Side chain by side chain: a minibinder for YbeY

The starting design is a 75-residue minibinder that finds no settled position on its target, the bacterial endoribonuclease YbeY. All structures and outcomes here are computed, and none has been measured.

Target sequence: MSVEITDEQDIPIDIDCLRSCLQSALGRVGMPDAEVSVLLTGDSRMAELNQTYRDLPETTDVLSFPMEDNLGEPFGCLLGDIVISVPTARQQAAEGLQNEVESLALHGLLHLLGHDHEAEGWESWNIALKELVSDE

Starting binder: PATYRRYFRTRRTARRFVDHLLEGHVRLHGSVDDLTVTVRQDPASRLWLVEVIADRPDATLERLFAAGRIDVAPP

Each variant mutates the reference, the best binder so far, and is compared with it. While the reference has no reliable placement, its residues have no contacts to describe.

What does D71R do, reversing a charge in a binder loop? Result: predicted affinity decreases. The binder stays unplaced, so no contact explains the drop.

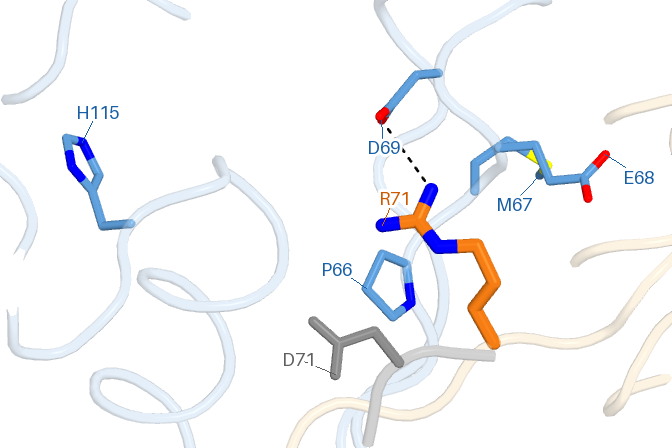
D71R near target Pro66, Met67, Asp69 and His115, with the old side chain gray, the new one orange and target residues blue. Each close-up shows one of several predicted models, with close polar atoms joined by dashes; the text follows the consensus of the predictions, so the two can differ.

What about D19P/L47F, with proline in helix 1 and an aromatic ring in strand 3? Result: the pair is computed to be unfavorable. Proline may disturb the helix, though its effect is not isolated.

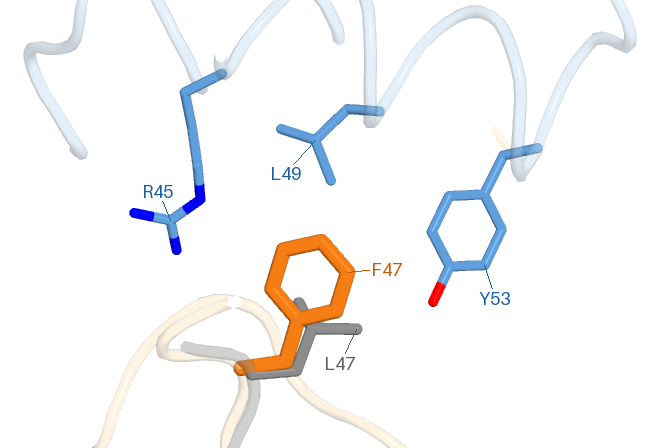
L47F beside target Arg45, Leu49 and Tyr53.

How does R16L/E23R/D71F fare, moving an arginine along helix 1 and adding two hydrophobic side chains? Result: it is less likely to bind, by the model, and has no clear interface to show why.

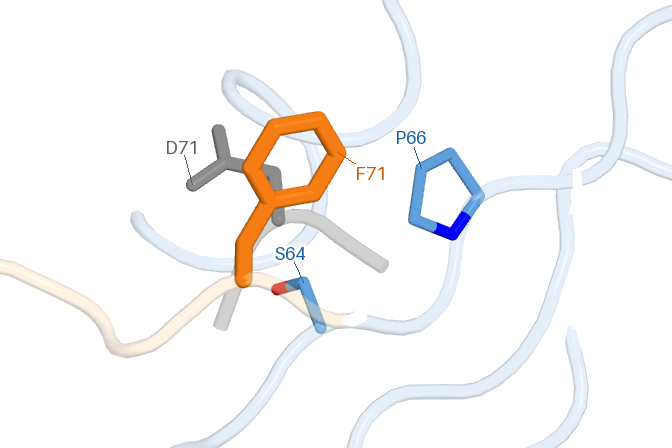
D71F near target Ser64 and Pro66, with the old binder overlaid on the new pose.

What follows from R12A/D19E/R63Y, which replaces an arginine in each helix and lengthens an acid? Result: predicted affinity falls, and the placement remains uncertain.

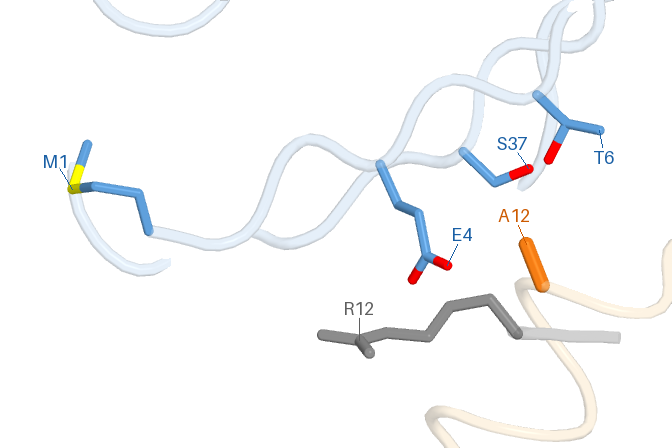
R12A with target Glu4, Thr6 and Ser37.

What does L47F do alone in strand 3? Result: it is predicted to weaken binding. This suggests that proline need not have been the only problem in D19P/L47F.

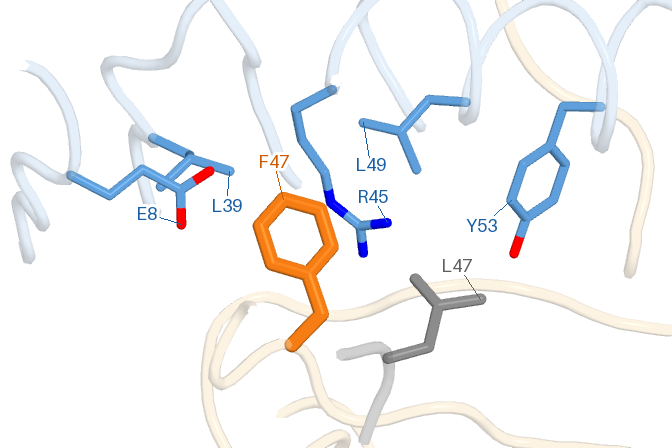
L47F among target Leu39, Arg45, Leu49 and Tyr53.

And R12P, which puts a rigid ring in place of a flexible arginine early in helix 1? Result: the mutation is computed to be unfavorable, with no dependable contacts to interpret.

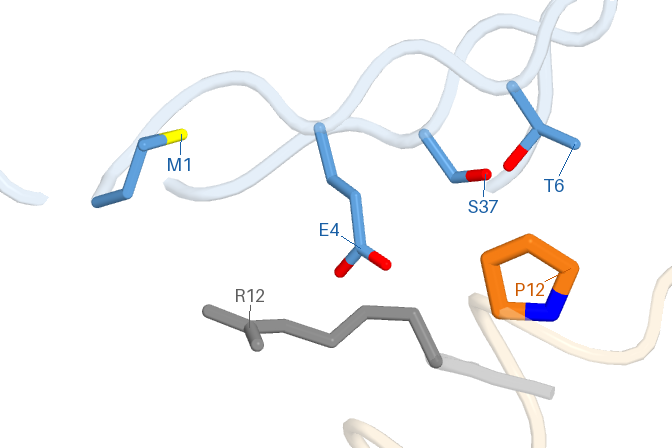
R12P near target Glu4, Thr6 and Ser37.

How does R63V/A67Y compare, shrinking a side chain in helix 2 and enlarging one in the following loop? Result: binding is predicted to weaken. Valine's poor fit to helices is one possible cause.

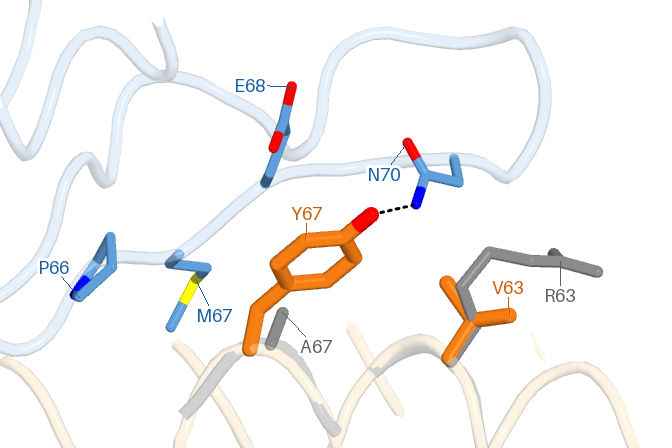
R63V/A67Y by target Pro66, Met67, Glu68 and Asn70, with the old binder overlaid on the new pose.

What happens with R9H/R16V/F17S, which replaces a loop arginine along with an arginine and a phenylalanine in helix 1? Result: the model makes this variant less likely to bind, without offering a structural reason.

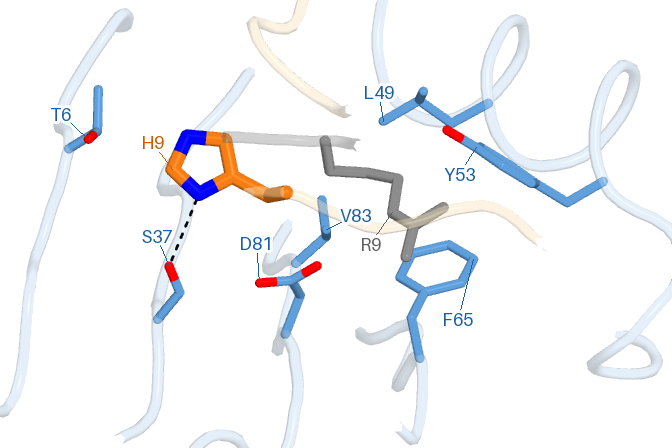
R9H among target Tyr53, Phe65 and Asp81.

What if the loop's charge reversal comes with a change next door, as I70L/D71R? Result: predicted affinity decreases, and the binder is again unplaced. The starting design is still the reference.

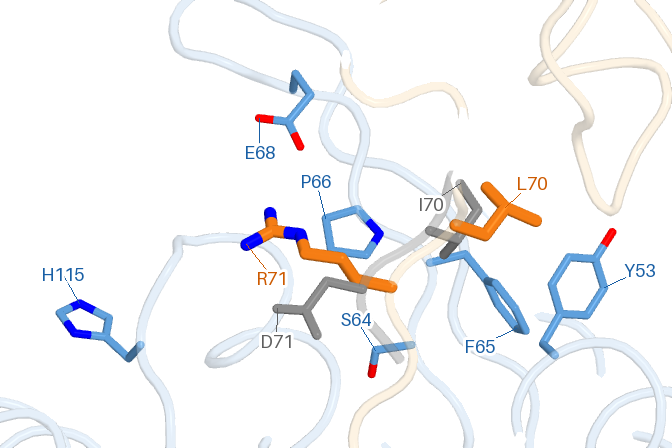
I70L/D71R near target Tyr53, Phe65, Pro66 and His115.

What comes of R12P/G24L/I70P, which changes both ends of helix 1 and puts proline in the loop after helix 2? Result: predicted affinity increases greatly, and this variant becomes the reference.

The binder now has a defined position. Its Pro12 rests against target Glu4 and its Leu24 against target Pro74, while its Pro70 has no consistent partner. Leucine may steady the helix and supply a nonpolar surface that glycine lacks, and Pro70 may stiffen its loop. Since R12P alone is unfavorable, the gain probably requires at least one of the other mutations.

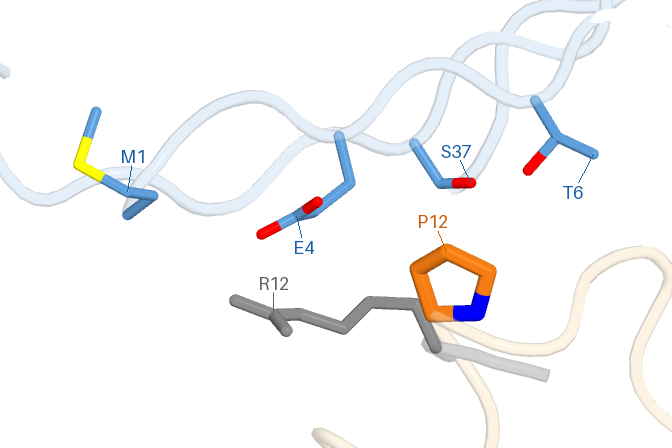
R12P with target Met1, Glu4, Thr6 and Ser37.

What is the effect of R6M/L21D/E23K? Binder Arg6, in strand 1, forms a salt bridge with target Glu68. In helix 1, Leu21 grazes target Phe75 and Glu23 lies against target Pro74. Result: the set is computed to be strongly unfavorable. The defined placement is lost, perhaps because aspartate puts a charge where the helix needs a nonpolar side chain, though any of the three could contribute.

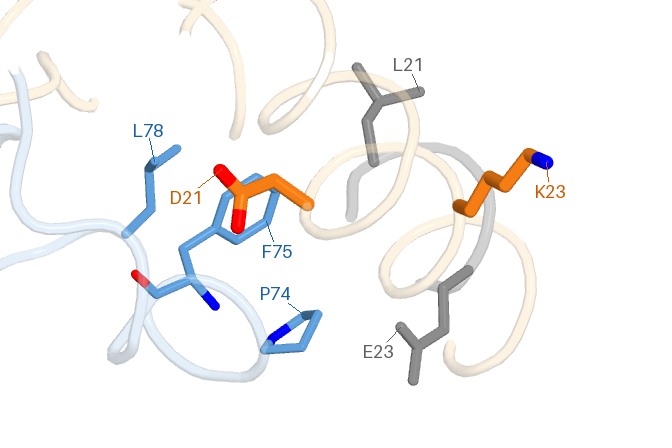
L21D/E23K near target Pro74, Phe75 and Leu78, with the variant overlaid on the earlier design's pose.

How about R16K/F17I in helix 1? Binder Arg16 touches target Leu78 and pairs with target Glu35, while Phe17 meets target Phe75. Result: the variant is far less likely to bind, by the model. It no longer docks reliably. Charge and hydrophobicity are both preserved, so side-chain shape probably matters at one or both positions.

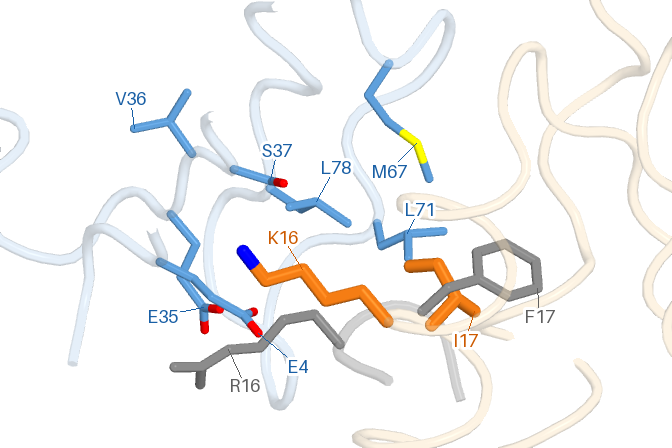
R16K/F17I among target Glu4, Glu35, Met67 and Leu78.

What does E23V/A66R/R69M change? Binder Glu23 contacts target Pro74, whereas loop residues Ala66 and Arg69 have no regular partners. Result: predicted affinity drops sharply, and the placement becomes uncertain. Both variants that replace Glu23 fare badly, which hints at a role for it, but neither tests it alone.

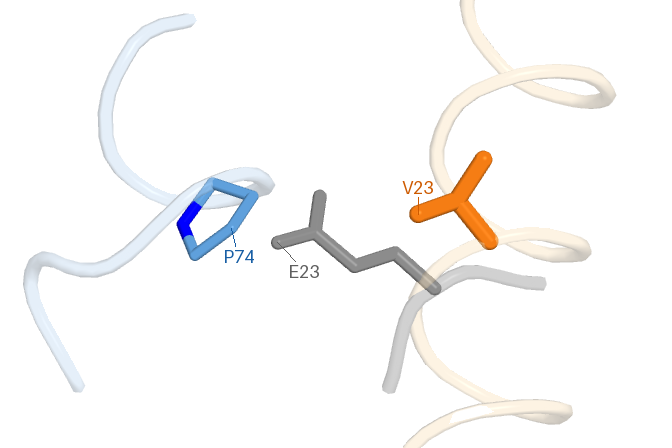
E23V beside target Pro74.

What does D71R do in the present reference, where the loop's Asp71 makes no lasting contact with the target? Result: it is predicted to strengthen binding by a large margin and is carried forward.

Binder Arg71 forms a salt bridge with target Asp69, hydrogen bonds to target His115 and the Met67 backbone, and leans on target Pro66. Nearby, binder Pro70 gains contact with target Tyr53, and binder Val72 with target Arg54 and Phe65, although binder Arg63 loses a hydrogen bond to the target's Asn70 backbone. A long, positive side chain plausibly suits this acidic target loop better than aspartate. The same mutation is unfavorable in the starting design, so it seems to help only once the binder is positioned to use it.

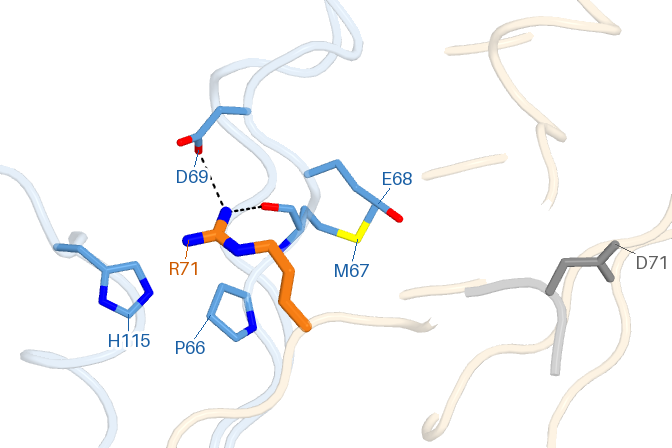
D71R with target Pro66, Met67, Asp69 and His115, with the old binder overlaid on the new pose.

What happens when R6E/R9I replaces two arginines? Binder Arg6 pairs with target Glu68, and loop residue Arg9 bridges to target Asp81 while lying against target Tyr53 and Phe65. Result: the pair is computed to be favorable, and both mutations join the reference.

Glu6 has no stable target contact, while Ile9 touches the same three residues without the salt bridge. Binder Arg16 trades its salt bridge to target Glu35 for contact with target Glu4 and hydrogen bonds to the Ser2 and Val36 backbones. Binder Thr13 and Pro75 lose touch with target Leu78 and Thr60, respectively. Isoleucine may suit the aromatic patch better than arginine, but its share of the gain is unknown.

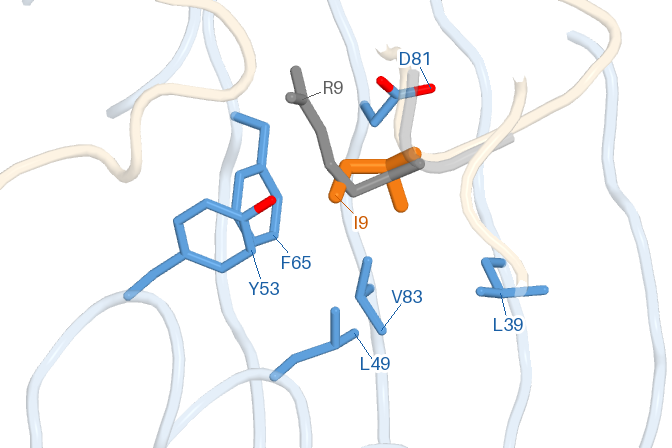
R9I among target Leu49, Tyr53, Phe65 and Asp81.

How do the aromatic rings of I9F/L21Y fare? Binder Ile9 sits against target Tyr53, Phe65 and Asp81, and Leu21 only brushes target Phe75. Result: predicted affinity decreases steeply, so the reference stands.

Phe9 additionally reaches target Leu49, and Tyr21 settles against target Phe75. Binder Thr13 and Phe17 pick up target Leu78, but Arg16 gives up its hydrogen bonds to the target backbone and returns to the Glu35 salt bridge. The rigid rings may nudge helix 1 out of its preferred position, outweighing the added contact.

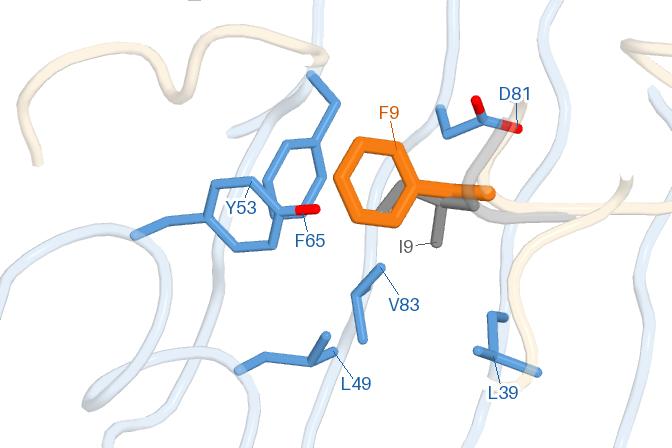
I9F among target Leu49, Tyr53, Phe65 and Asp81.

What about V72A, trimming a loop valine that touches target Tyr53, Arg54, Leu63 and Phe65? Result: predicted affinity is essentially unchanged, and valine stays. Ala72 keeps only target Phe65, while binder Phe17 gains target Met67. Either the lost contacts contribute little or the new one compensates.

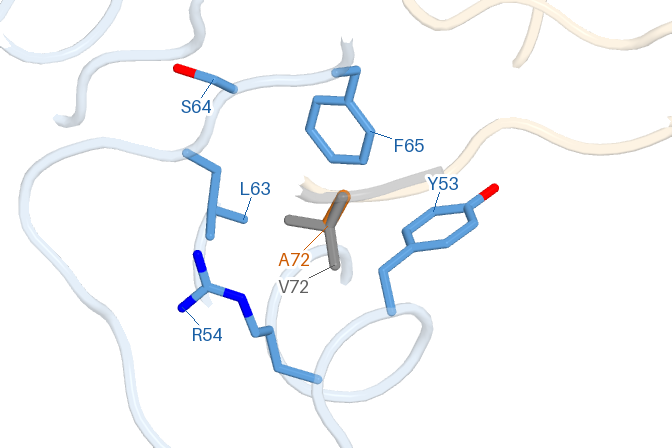
V72A beside target Tyr53, Arg54, Leu63 and Phe65.

The best design overall carries R6E/R9I/R12P/G24L/I70P/D71R. It has a confidently modelled interface and is predicted to be far more likely to bind than the start.

Final binder: PATYREYFITRPTARRFVDHLLELHVRLHGSVDDLTVTVRQDPASRLWLVEVIADRPDATLERLFAAGRPRVAPP

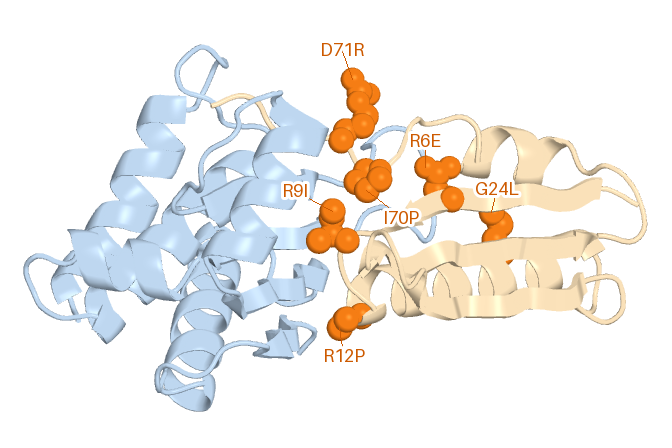
The final complex, with the target pale blue, the binder pale orange and side chains that differ from the start as orange spheres.

The predictions favor a binder that holds YbeY with helix 1, the loop before it and the C-terminal loop. Ahead of the helix, they favor a compact hydrophobic residue, Ile9, against target Tyr53 and Phe65, while the hydroxyl-bearing Thr10 and Thr13 hydrogen bond to target Asp81. Along the helix, Pro12 meets target Glu4, the long Arg16 reaches the target backbone, and His20 hydrogen bonds to target Glu35. Binder Phe17, His20, Glu23 and Leu24 cover the nonpolar target pair Pro74 and Phe75.

In the C-terminal loop, binder Pro70 and Val72 share target Tyr53 and Phe65, though alanine serves about as well at 72, and the backbone of Ala73 and Pro74 hydrogen bonds to the target. Arginine is favored over aspartate at 71 once the binder is seated, although its contacts are not among the steady ones in the final model.

The predictions argue against aromatic rings at 9 and 21 together, against swapping Arg16 and Phe17 for lysine and isoleucine, and against the combinations that charge position 21 or replace Glu23. Overall, they appear to favor a well-seated helix over simply adding contacts or keeping every salt bridge.